Antibody Fv variants against a GIY-YIG domain-containing protein

The target was a GIY-YIG domain-containing protein from Pseudomonadota, or possibly one domain of it: MTAARPWYLYLLECRDGNWYAGITNDLDARFEAHAAGRGAKYTRAHPPLRVLASRPYADRASASRAEWQLKRQPRARKLAWLQAQPEV

The starting antibody Fv was: VH: EVQLVQSGAEVKKPGASVKVSCKASGYTFTRYTYHWVRQAPGQGLEWIGGIEAVVLYSFYRRKFQGRVTMTADTSTSTVYMELSSLRSEDTAVYYCARGANFFPRYLPYWGQGTLVTVSS VL: DVQVTQSPSSLSASVGDRVTITCRSSQSLSIGGGLNYLSWYLHKPGKAPQLLIYEASNRASGVPDRFSGSGSGTDFTLTISSLQPEDFATYYCQQQYQDSSTFGQGTKVEIK

Modelled complex:
Amino acid sequence: MTAARPWYLYLLECRDGNWYAGITNDLDARFEAHAAGRGAKYTRAHPPLRVLASRPYADRASASRAEWQLKRQPRARKLAWLQAQPEV
Amino acid sequence: EVQLVQSGAEVKKPGASVKVSCKASGYTFTRYTYHWVRQAPGQGLEWIGGIEAVVLYSFYRRKFQGRVTMTADTSTSTVYMELSSLRSEDTAVYYCARGANFFPRYLPYWGQGTLVTVSS
Amino acid sequence: DVQVTQSPSSLSASVGDRVTITCRSSQSLSIGGGLNYLSWYLHKPGKAPQLLIYEASNRASGVPDRFSGSGSGTDFTLTISSLQPEDFATYYCQQQYQDSSTFGQGTKVEIK
């Protein structure tokens, strides 16, 4: 009765002070890739400092929908939006 | 106030199973991961596994794979650990602990512990 | 699995002594951005473990200033600058990376 490994929506703080959002099924490996310059064009130019927050989702599709919603939030609300837990 | 309250001590025979509960209060239950750690007499702390409460995803130390099941009941804010095919070396105090579901990971809050004794 | 090994396994000390405990990992626990997947706990008989240090060097809420953590890569240190009576306990380092965690064997700090 083991559920599939979750997908994570995450938010990085980068060295330029900007934030980067993405999804992954392995947050530690994905952060390591970003830190080594193998993650994305943006984070290669602006290396990550830390993971500001993450939130698990049951599958890639739900994480992807949440990523889209997060990217539409104003910066001032992104962290609180991401850290909000499921509401029924 | 964050609290994790565990079920009472258990005495079991070899080959049986035990299910220990850990009831959470004082916070939103599903925002966190829950971990189980044990300490056998004269031994150090041993991590067993954990569960992501919001998505009910369990992950176990390889040593326990196949003998342990971790579940959660969001309606009662309770996590469970069931260990099967018990042996005398499974005699230990079992702790639940709350971790974060975001980076970095560590265990700031712990239950009081549950003594499980496995004897003939 | 990543292994972490503590040294020493036990020590005797007096109140006021400086105590140093080391933790060595079989793999680097450092990732980019200066993050380290290592924490330290205090454990007394009959009590639940208590978090002292997270991310190798950050004191948890309510932990006195005499506790400090340092290190990166594979080598980490917990220091108690001036041991107090309540500090006689067993100390554990812990790594937590991905879906896995390992505790060190423990270091028992006893009164001399």

Numbering is sequential along each chain. The site spanned a target helix bearing Asp28, Phe31 and Glu32, strands bearing Tyr8 and Val51 to Tyr57, and a loop around Arg5. The light chain mainly met the helix, and the heavy chain covered the strands and loop. Structures were computed rather than measured, and every statement about binding is a prediction drawn from the modelled interface. Each step modified the best design so far, called the reference.

Step 1 changed heavy-chain arginine 31 to aspartate, light-chain isoleucine 31 to leucine and light-chain glycine 33 to leucine. The variant was predicted to bind better and became the reference. Heavy-chain Asp31 traded a hydrogen bond to the target's Gln83 backbone for a salt bridge with Arg55. Light-chain Leu31 kept target Glu32 but lost Phe31. Where glycine had only grazed the surface, light-chain Leu33 lay against target Phe31, Ala35, Pro48 and Val51. Covering this nonpolar patch plausibly helped, although no substitution was tested alone.

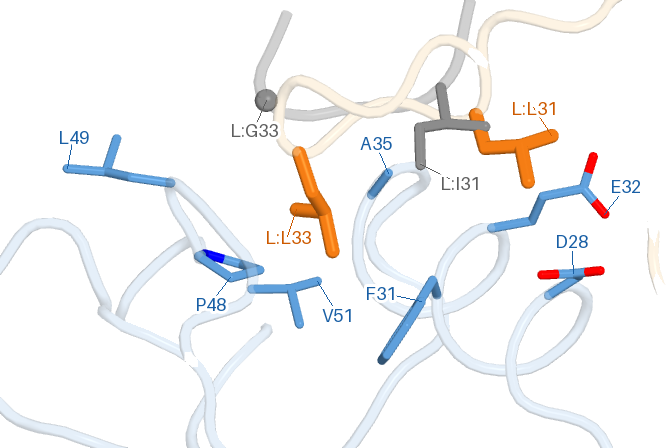
Light-chain glycine 33 to leucine and isoleucine 31 to leucine, with old side chains gray, new ones orange and target residues, including Phe31, Glu32 and Pro48, blue. Dashes in these pictures mark polar contacts in a single prediction; some don't hold up in repeat predictions, and the text doesn't count them.

Step 2 changed heavy-chain arginine 105 to tyrosine, light-chain leucine 33 to glycine and light-chain aspartate 99 to tyrosine. It gave a far poorer predicted binder. No reliable pose emerged, so the explanation is inferred from the old contacts: neutral tyrosines could not keep the salt bridges to target Asp28 and Arg5, nor glycine cover the nonpolar patch.

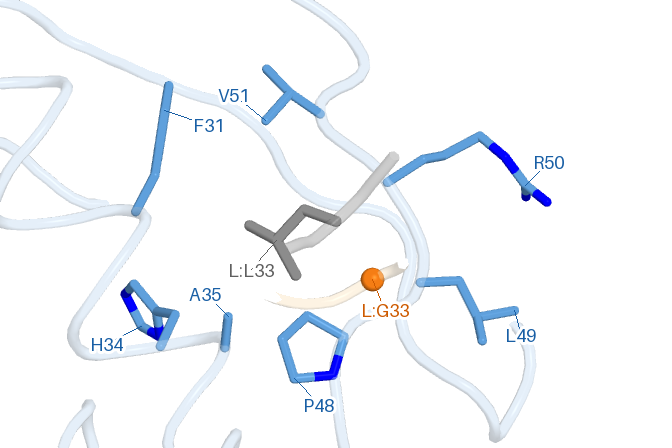
Light-chain leucine 33 to glycine, overlaid on the reference pose near target Phe31, Ala35 and Pro48.

Step 3 changed heavy-chain tyrosine 57 to phenylalanine, heavy-chain asparagine 101 to threonine and light-chain leucine 33 to tryptophan. Predicted binding was far worse, and the pose uncertain. The tyrosine had rested on target Ala4, Arg5 and Pro6, while the asparagine made little contact. Tryptophan may have been too bulky for the leucine's patch.

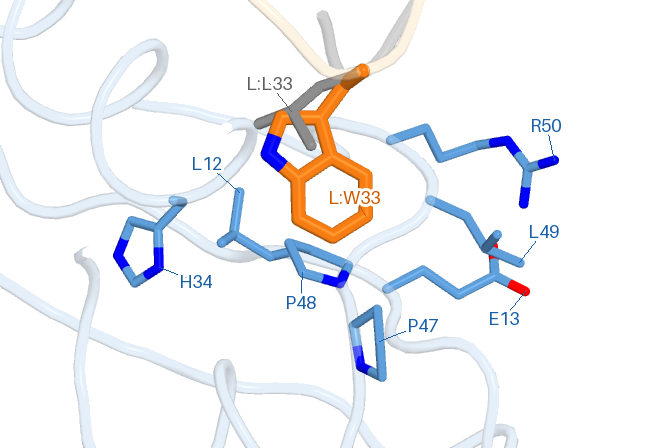
Light-chain leucine 33 to tryptophan, overlaid on the reference pose near target His34 and Pro48.

Step 4 changed heavy-chain arginine 105 to tyrosine, light-chain tyrosine 97 to arginine and light-chain glutamine 98 to isoleucine. The variant was predicted to bind far worse and could not be placed reliably. All three original residues had engaged target Asp28, and the light-chain pair also hydrogen-bonded to Glu32 and Asp26, so this polar network was probably disrupted.

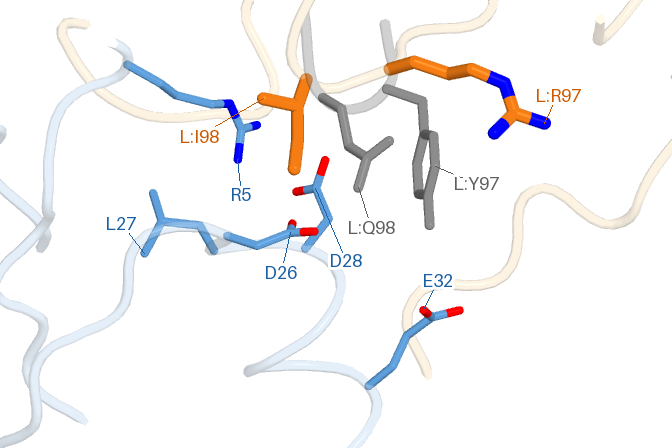
Light-chain glutamine 98 to isoleucine and tyrosine 97 to arginine, overlaid on the reference pose near target Asp26, Asp28 and Glu32.

Step 5 changed heavy-chain tyrosine 57 to isoleucine and light-chain glycine 34 to threonine, giving a much poorer predicted binder with no dependable pose. Isoleucine may have fitted the target's Arg5 loop less well than a flat ring, or threonine may have strained the binder's loop where glycine had skimmed target Leu49.

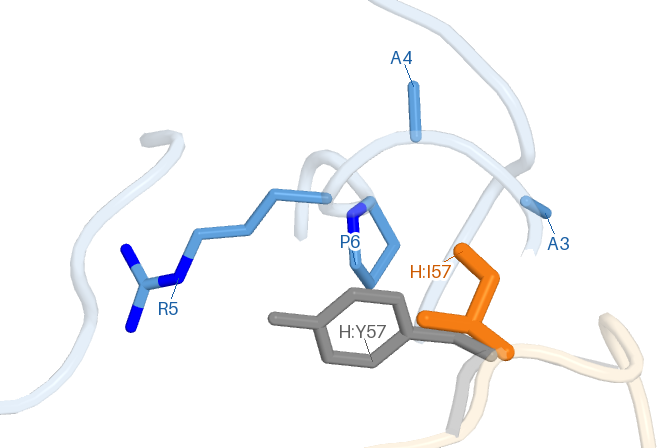
Heavy-chain tyrosine 57 to isoleucine, overlaid on the reference pose near target Ala4, Arg5 and Pro6.

Step 6 changed heavy-chain leucine 56 to phenylalanine, heavy-chain tyrosine 109 to valine and light-chain tyrosine 97 to aspartate. Predicted binding fell sharply, and the new contacts were unresolved. The heavy-chain positions had made little or no contact, but the aspartate would have brought a probably repulsive charge beside target Asp28 and Glu32.

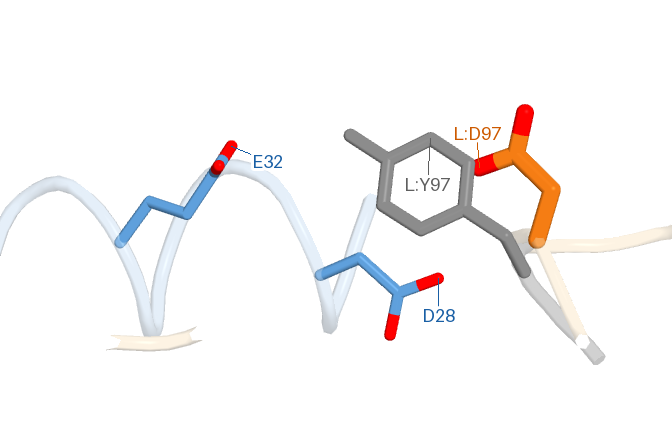
Light-chain tyrosine 97 to aspartate, overlaid on the reference pose near target Asp28 and Glu32.

Step 7 changed heavy-chain phenylalanine 103 to tryptophan, arginine 105 to methionine and tyrosine 109 to phenylalanine, plus light-chain leucine 31 to tyrosine. This design was predicted to bind far worse, and its placement was unclear. Methionine could not preserve the salt bridge to target Asp28, and tryptophan may have crowded target Leu27 and Phe31.

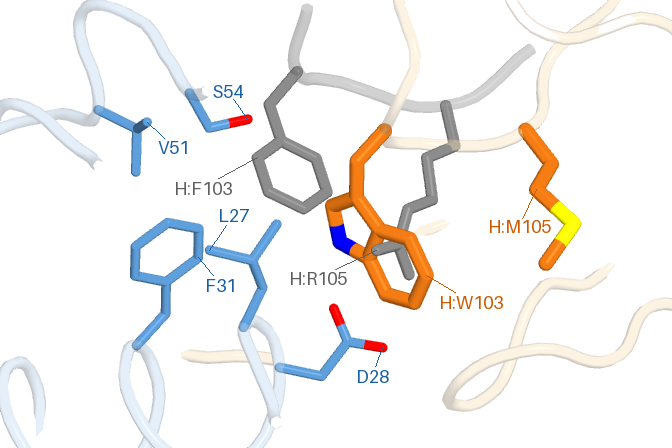
Heavy-chain phenylalanine 103 to tryptophan and arginine 105 to methionine, overlaid on the reference pose near target Leu27, Asp28 and Phe31.

Step 8 changed heavy-chain tyrosine 32 to arginine, heavy-chain valine 55 to tyrosine and light-chain leucine 31 to threonine. The result was a far poorer predicted binder without a trustworthy pose. The valine had sat against target Pro6 and Tyr57, where a large ring perhaps lacked room. The leucine had touched target Glu32, while heavy-chain Tyr32 had no lasting contact.

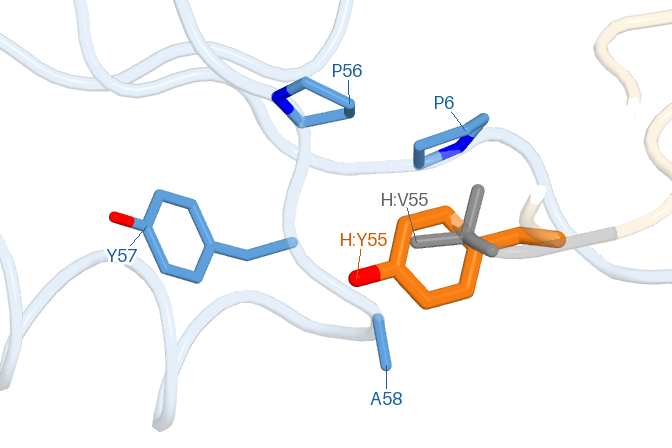
Heavy-chain valine 55 to tyrosine, near target Pro6, Pro56 and Tyr57.

Step 9 changed heavy-chain threonine 28 to tyrosine, tyrosine 57 to tryptophan and arginine 98 to histidine, plus light-chain leucine 31 to histidine. Predicted binding was much worse, and the arrangement doubtful. Possible causes included losing the threonine's hydrogen bond to target Gln85 and forcing a larger ring against the target's Arg5 loop.

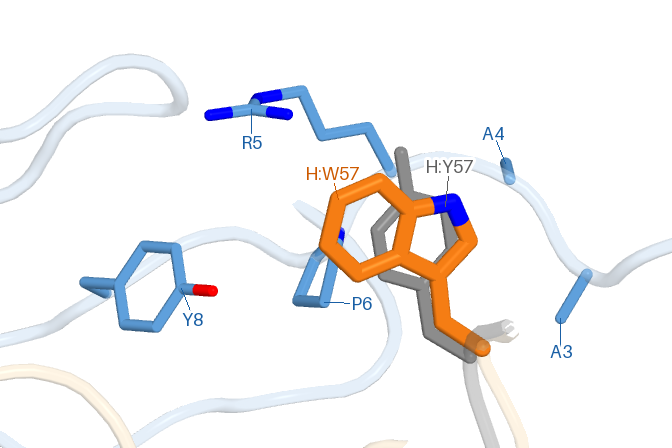
Heavy-chain tyrosine 57 to tryptophan, near target Ala4, Arg5 and Pro6.

Step 10 changed heavy-chain valine 54 to threonine, heavy-chain phenylalanine 103 to asparagine and light-chain leucine 35 to phenylalanine. The variant was predicted to bind far worse, with no settled pose. Polar asparagine was probably a poor replacement against target Leu27 and Phe31, and the new ring may have fitted target Phe31 and Val51 less well than leucine.

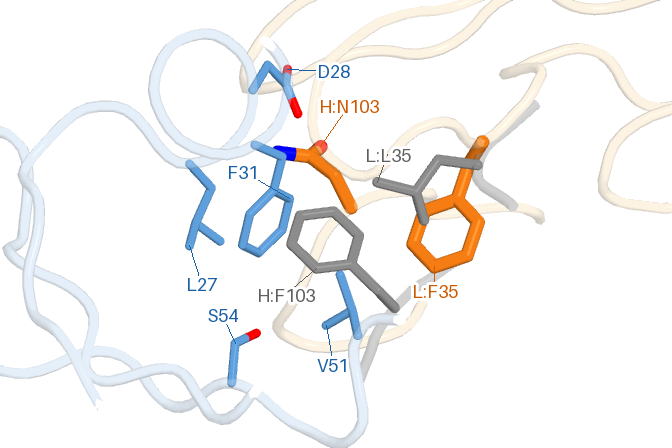
Heavy-chain phenylalanine 103 to asparagine and light-chain leucine 35 to phenylalanine, overlaid on the reference pose near target Leu27, Phe31 and Val51.

Step 11 changed heavy-chain tyrosine 57 to methionine, light-chain leucine 31 to valine and light-chain glycine 32 to phenylalanine. It yielded a far poorer predicted binder whose contacts could not be assigned. Removing the ring from the target's Arg5 loop, or adding one where glycine had brushed target Ala35, could have been responsible.

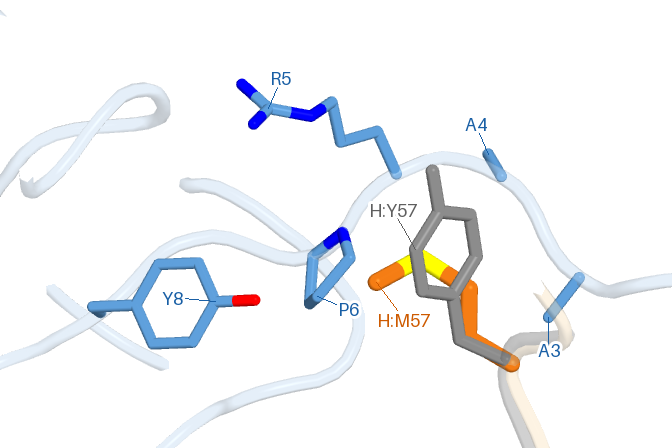
Heavy-chain tyrosine 57 to methionine, overlaid on the reference pose near target Ala4, Arg5 and Pro6.

Step 12 changed heavy-chain tyrosine 57 to asparagine, light-chain leucine 33 to isoleucine and light-chain tyrosine 97 to aspartate. Predicted binding dropped steeply, leaving no clear pose. Aspartate again replaced a hydrogen-bond partner of target Glu32 with a like charge, and packing against the target's loop and nonpolar patch may also have suffered.

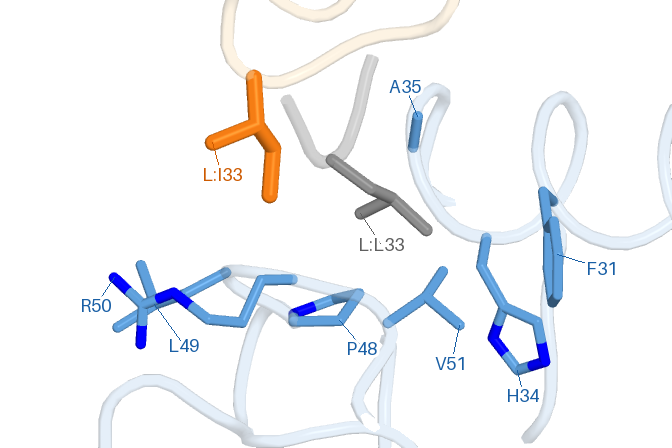
Light-chain leucine 33 to isoleucine, overlaid on the reference pose near target Phe31, Ala35 and Val51.

Step 13 changed heavy-chain asparagine 101 to valine and light-chain leucine 33 to methionine. The design was predicted to bind far worse and could not be positioned with confidence. The old contacts did not readily explain so large a loss, since methionine remained nonpolar and the asparagine had only skirted target Ser54 and Pro56.

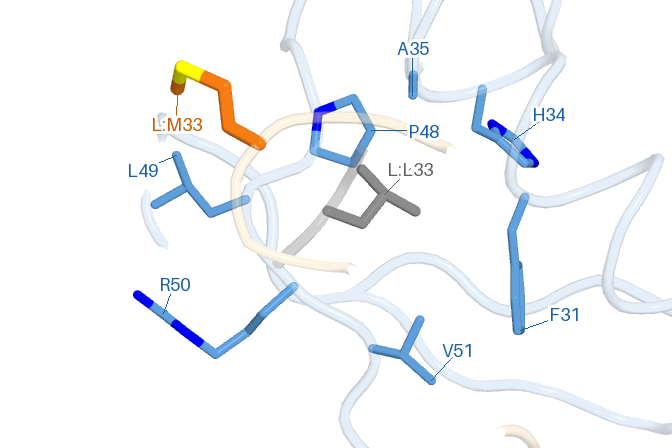
Light-chain leucine 33 to methionine, overlaid on the reference pose near target Phe31, Pro48 and Val51.

Step 14 changed heavy-chain arginine 105 to glutamate and tyrosine 109 to phenylalanine, with light-chain leucine 33 to asparagine and tyrosine 97 to tryptophan. This was a much poorer predicted binder of uncertain geometry. Glutamate probably repelled target Asp28, the arginine's former partner, and asparagine likely suited the nonpolar patch poorly.

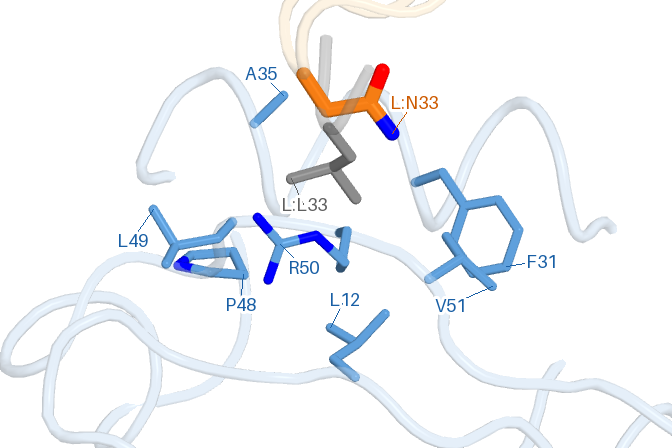
Light-chain leucine 33 to asparagine, overlaid on the reference pose near target Phe31, Ala35 and Val51.

Step 15 changed heavy-chain arginine 105 to tyrosine, light-chain glutamine 98 to isoleucine and light-chain aspartate 99 to tyrosine. Predicted binding was far worse, and no convincing pose formed. The replaced side chains had paired with target Asp28, Asp26 and Arg5, respectively, suggesting that bulk could not replace polar complementarity.

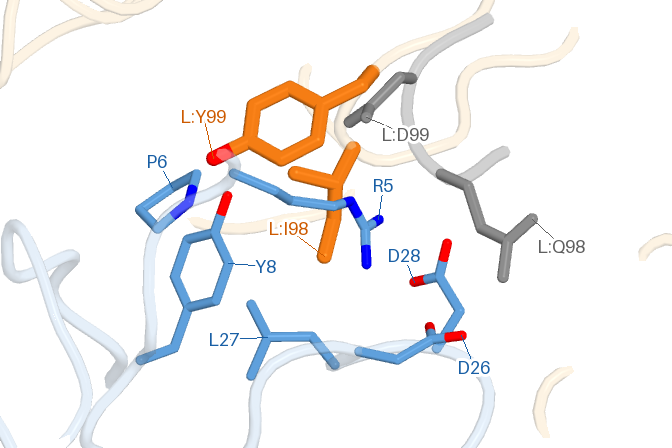
Light-chain glutamine 98 to isoleucine and aspartate 99 to tyrosine, overlaid on the reference pose near target Arg5, Asp26 and Asp28.

Step 16, built on the step 1 reference, changed heavy-chain aspartate 31, leucine 56 and phenylalanine 103 each to tyrosine, and light-chain leucine 31 to isoleucine. It was predicted to bind better and became the reference. Heavy-chain Tyr31 gave up the salt bridge to target Arg55, instead touching Ala84 and Gln85 and hydrogen-bonding to the Ala84 backbone. Heavy-chain Tyr103 kept its packing and added target Val51 and a hydrogen bond to Asp28. Heavy-chain Tyr56 made no persistent contact, and light-chain Ile31 stayed against target Glu32. Their contributions could not be separated.

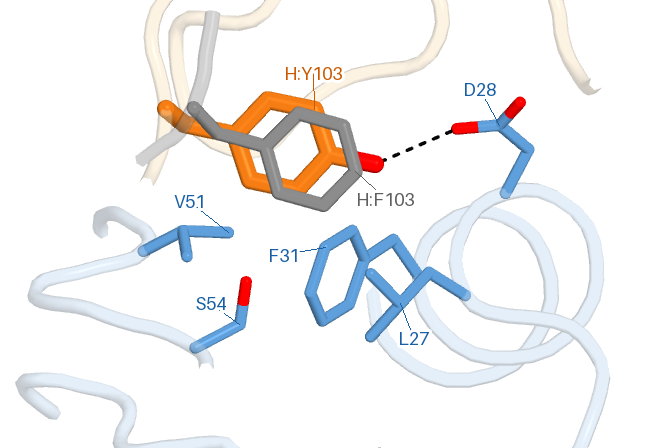
Heavy-chain phenylalanine 103 to tyrosine, near target Leu27, Asp28, Phe31 and Val51.

Step 17 changed only heavy-chain tyrosine 103 to phenylalanine. It gave a better predicted binder, which was carried forward. The ring kept target Phe31 and Val51 but lost Leu27 and the hydrogen bond to Asp28. Perhaps that bond had not repaid the cost of burying a hydroxyl beside an aspartate already well supplied with partners.

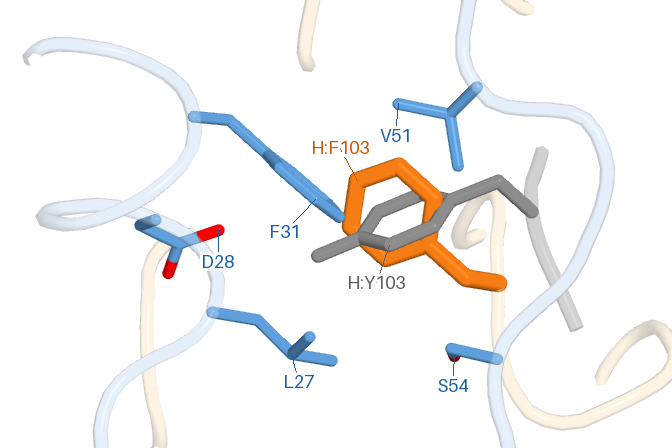
Heavy-chain tyrosine 103 to phenylalanine, near target Asp28, Phe31 and Val51.

Step 18 changed heavy-chain tyrosine 31 to aspartate and proline 104 to arginine. The variant was predicted to bind better, and both substitutions were kept. Heavy-chain Asp31 exchanged contacts with target Gln83 and Ala84 for the Arg55 salt bridge. Heavy-chain Arg104, like the proline, had no stable target contact, but neighbouring Phe102 gained target Ser54, and Phe103 gained target Leu52 and Ala53. The salt bridge, a subtly reshaped loop or both may have helped.

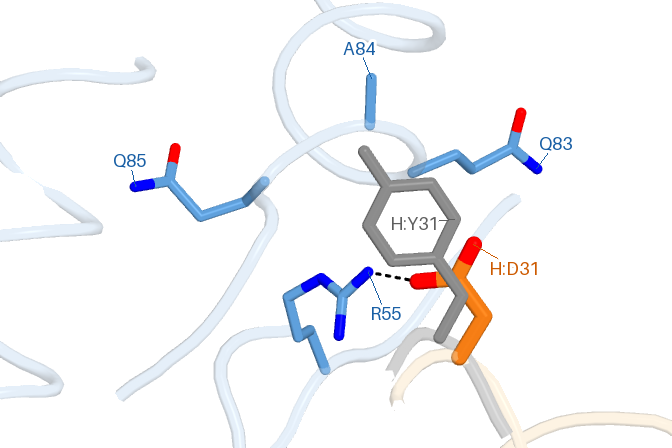
Heavy-chain tyrosine 31 to aspartate, near target Arg55, Gln83 and Ala84.

The step 18 design was the best overall and was predicted to bind far better than the start, with a confidently modelled interface. It differed by heavy-chain Asp31, Tyr56 and Arg104 and light-chain Leu33: VH: EVQLVQSGAEVKKPGASVKVSCKASGYTFTDYTYHWVRQAPGQGLEWIGGIEAVVYYSFYRRKFQGRVTMTADTSTSTVYMELSSLRSEDTAVYYCARGANFFRRYLPYWGQGTLVTVSS VL: DVQVTQSPSSLSASVGDRVTITCRSSQSLSIGLGLNYLSWYLHKPGKAPQLLIYEASNRASGVPDRFSGSGSGTDFTLTISSLQPEDFATYYCQQQYQDSSTFGQGTKVEIK

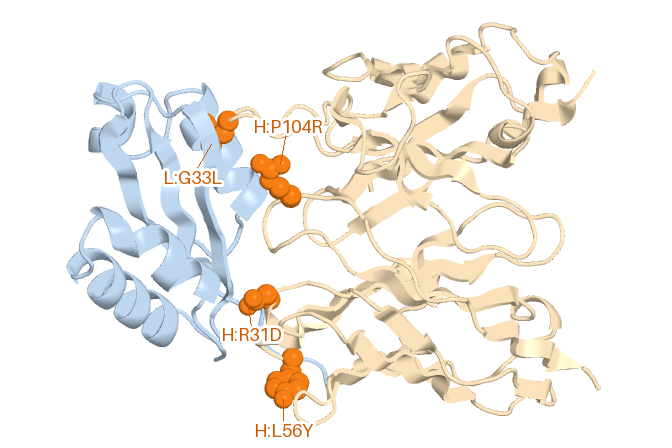
The final complex, with the target pale blue, the binder pale orange and side chains differing from the start as orange spheres.

The predictions favored polar partners for the target's acidic Asp26, Asp28 and Glu32, supplied by heavy-chain Arg105 and light-chain Tyr37, Tyr97 and Gln98. They also favored carboxylates at heavy-chain 31 and light-chain 99, facing target Arg55 and Arg5. The nonpolar surface from target Phe31 across to the Val51 strand suited light-chain Ile31, Leu33 and Leu35 and heavy-chain Phe102 and Phe103, while the area around target Pro6 suited compact heavy-chain Val55 and aromatic Tyr57. The predictions disfavored variants that put negative charge near target Asp28, removed its salt bridge, or replaced heavy-chain Tyr57 or light-chain Leu33. Only the preference for phenylalanine over tyrosine at heavy-chain 103 was isolated; the others were inferred from contacts and combined substitutions.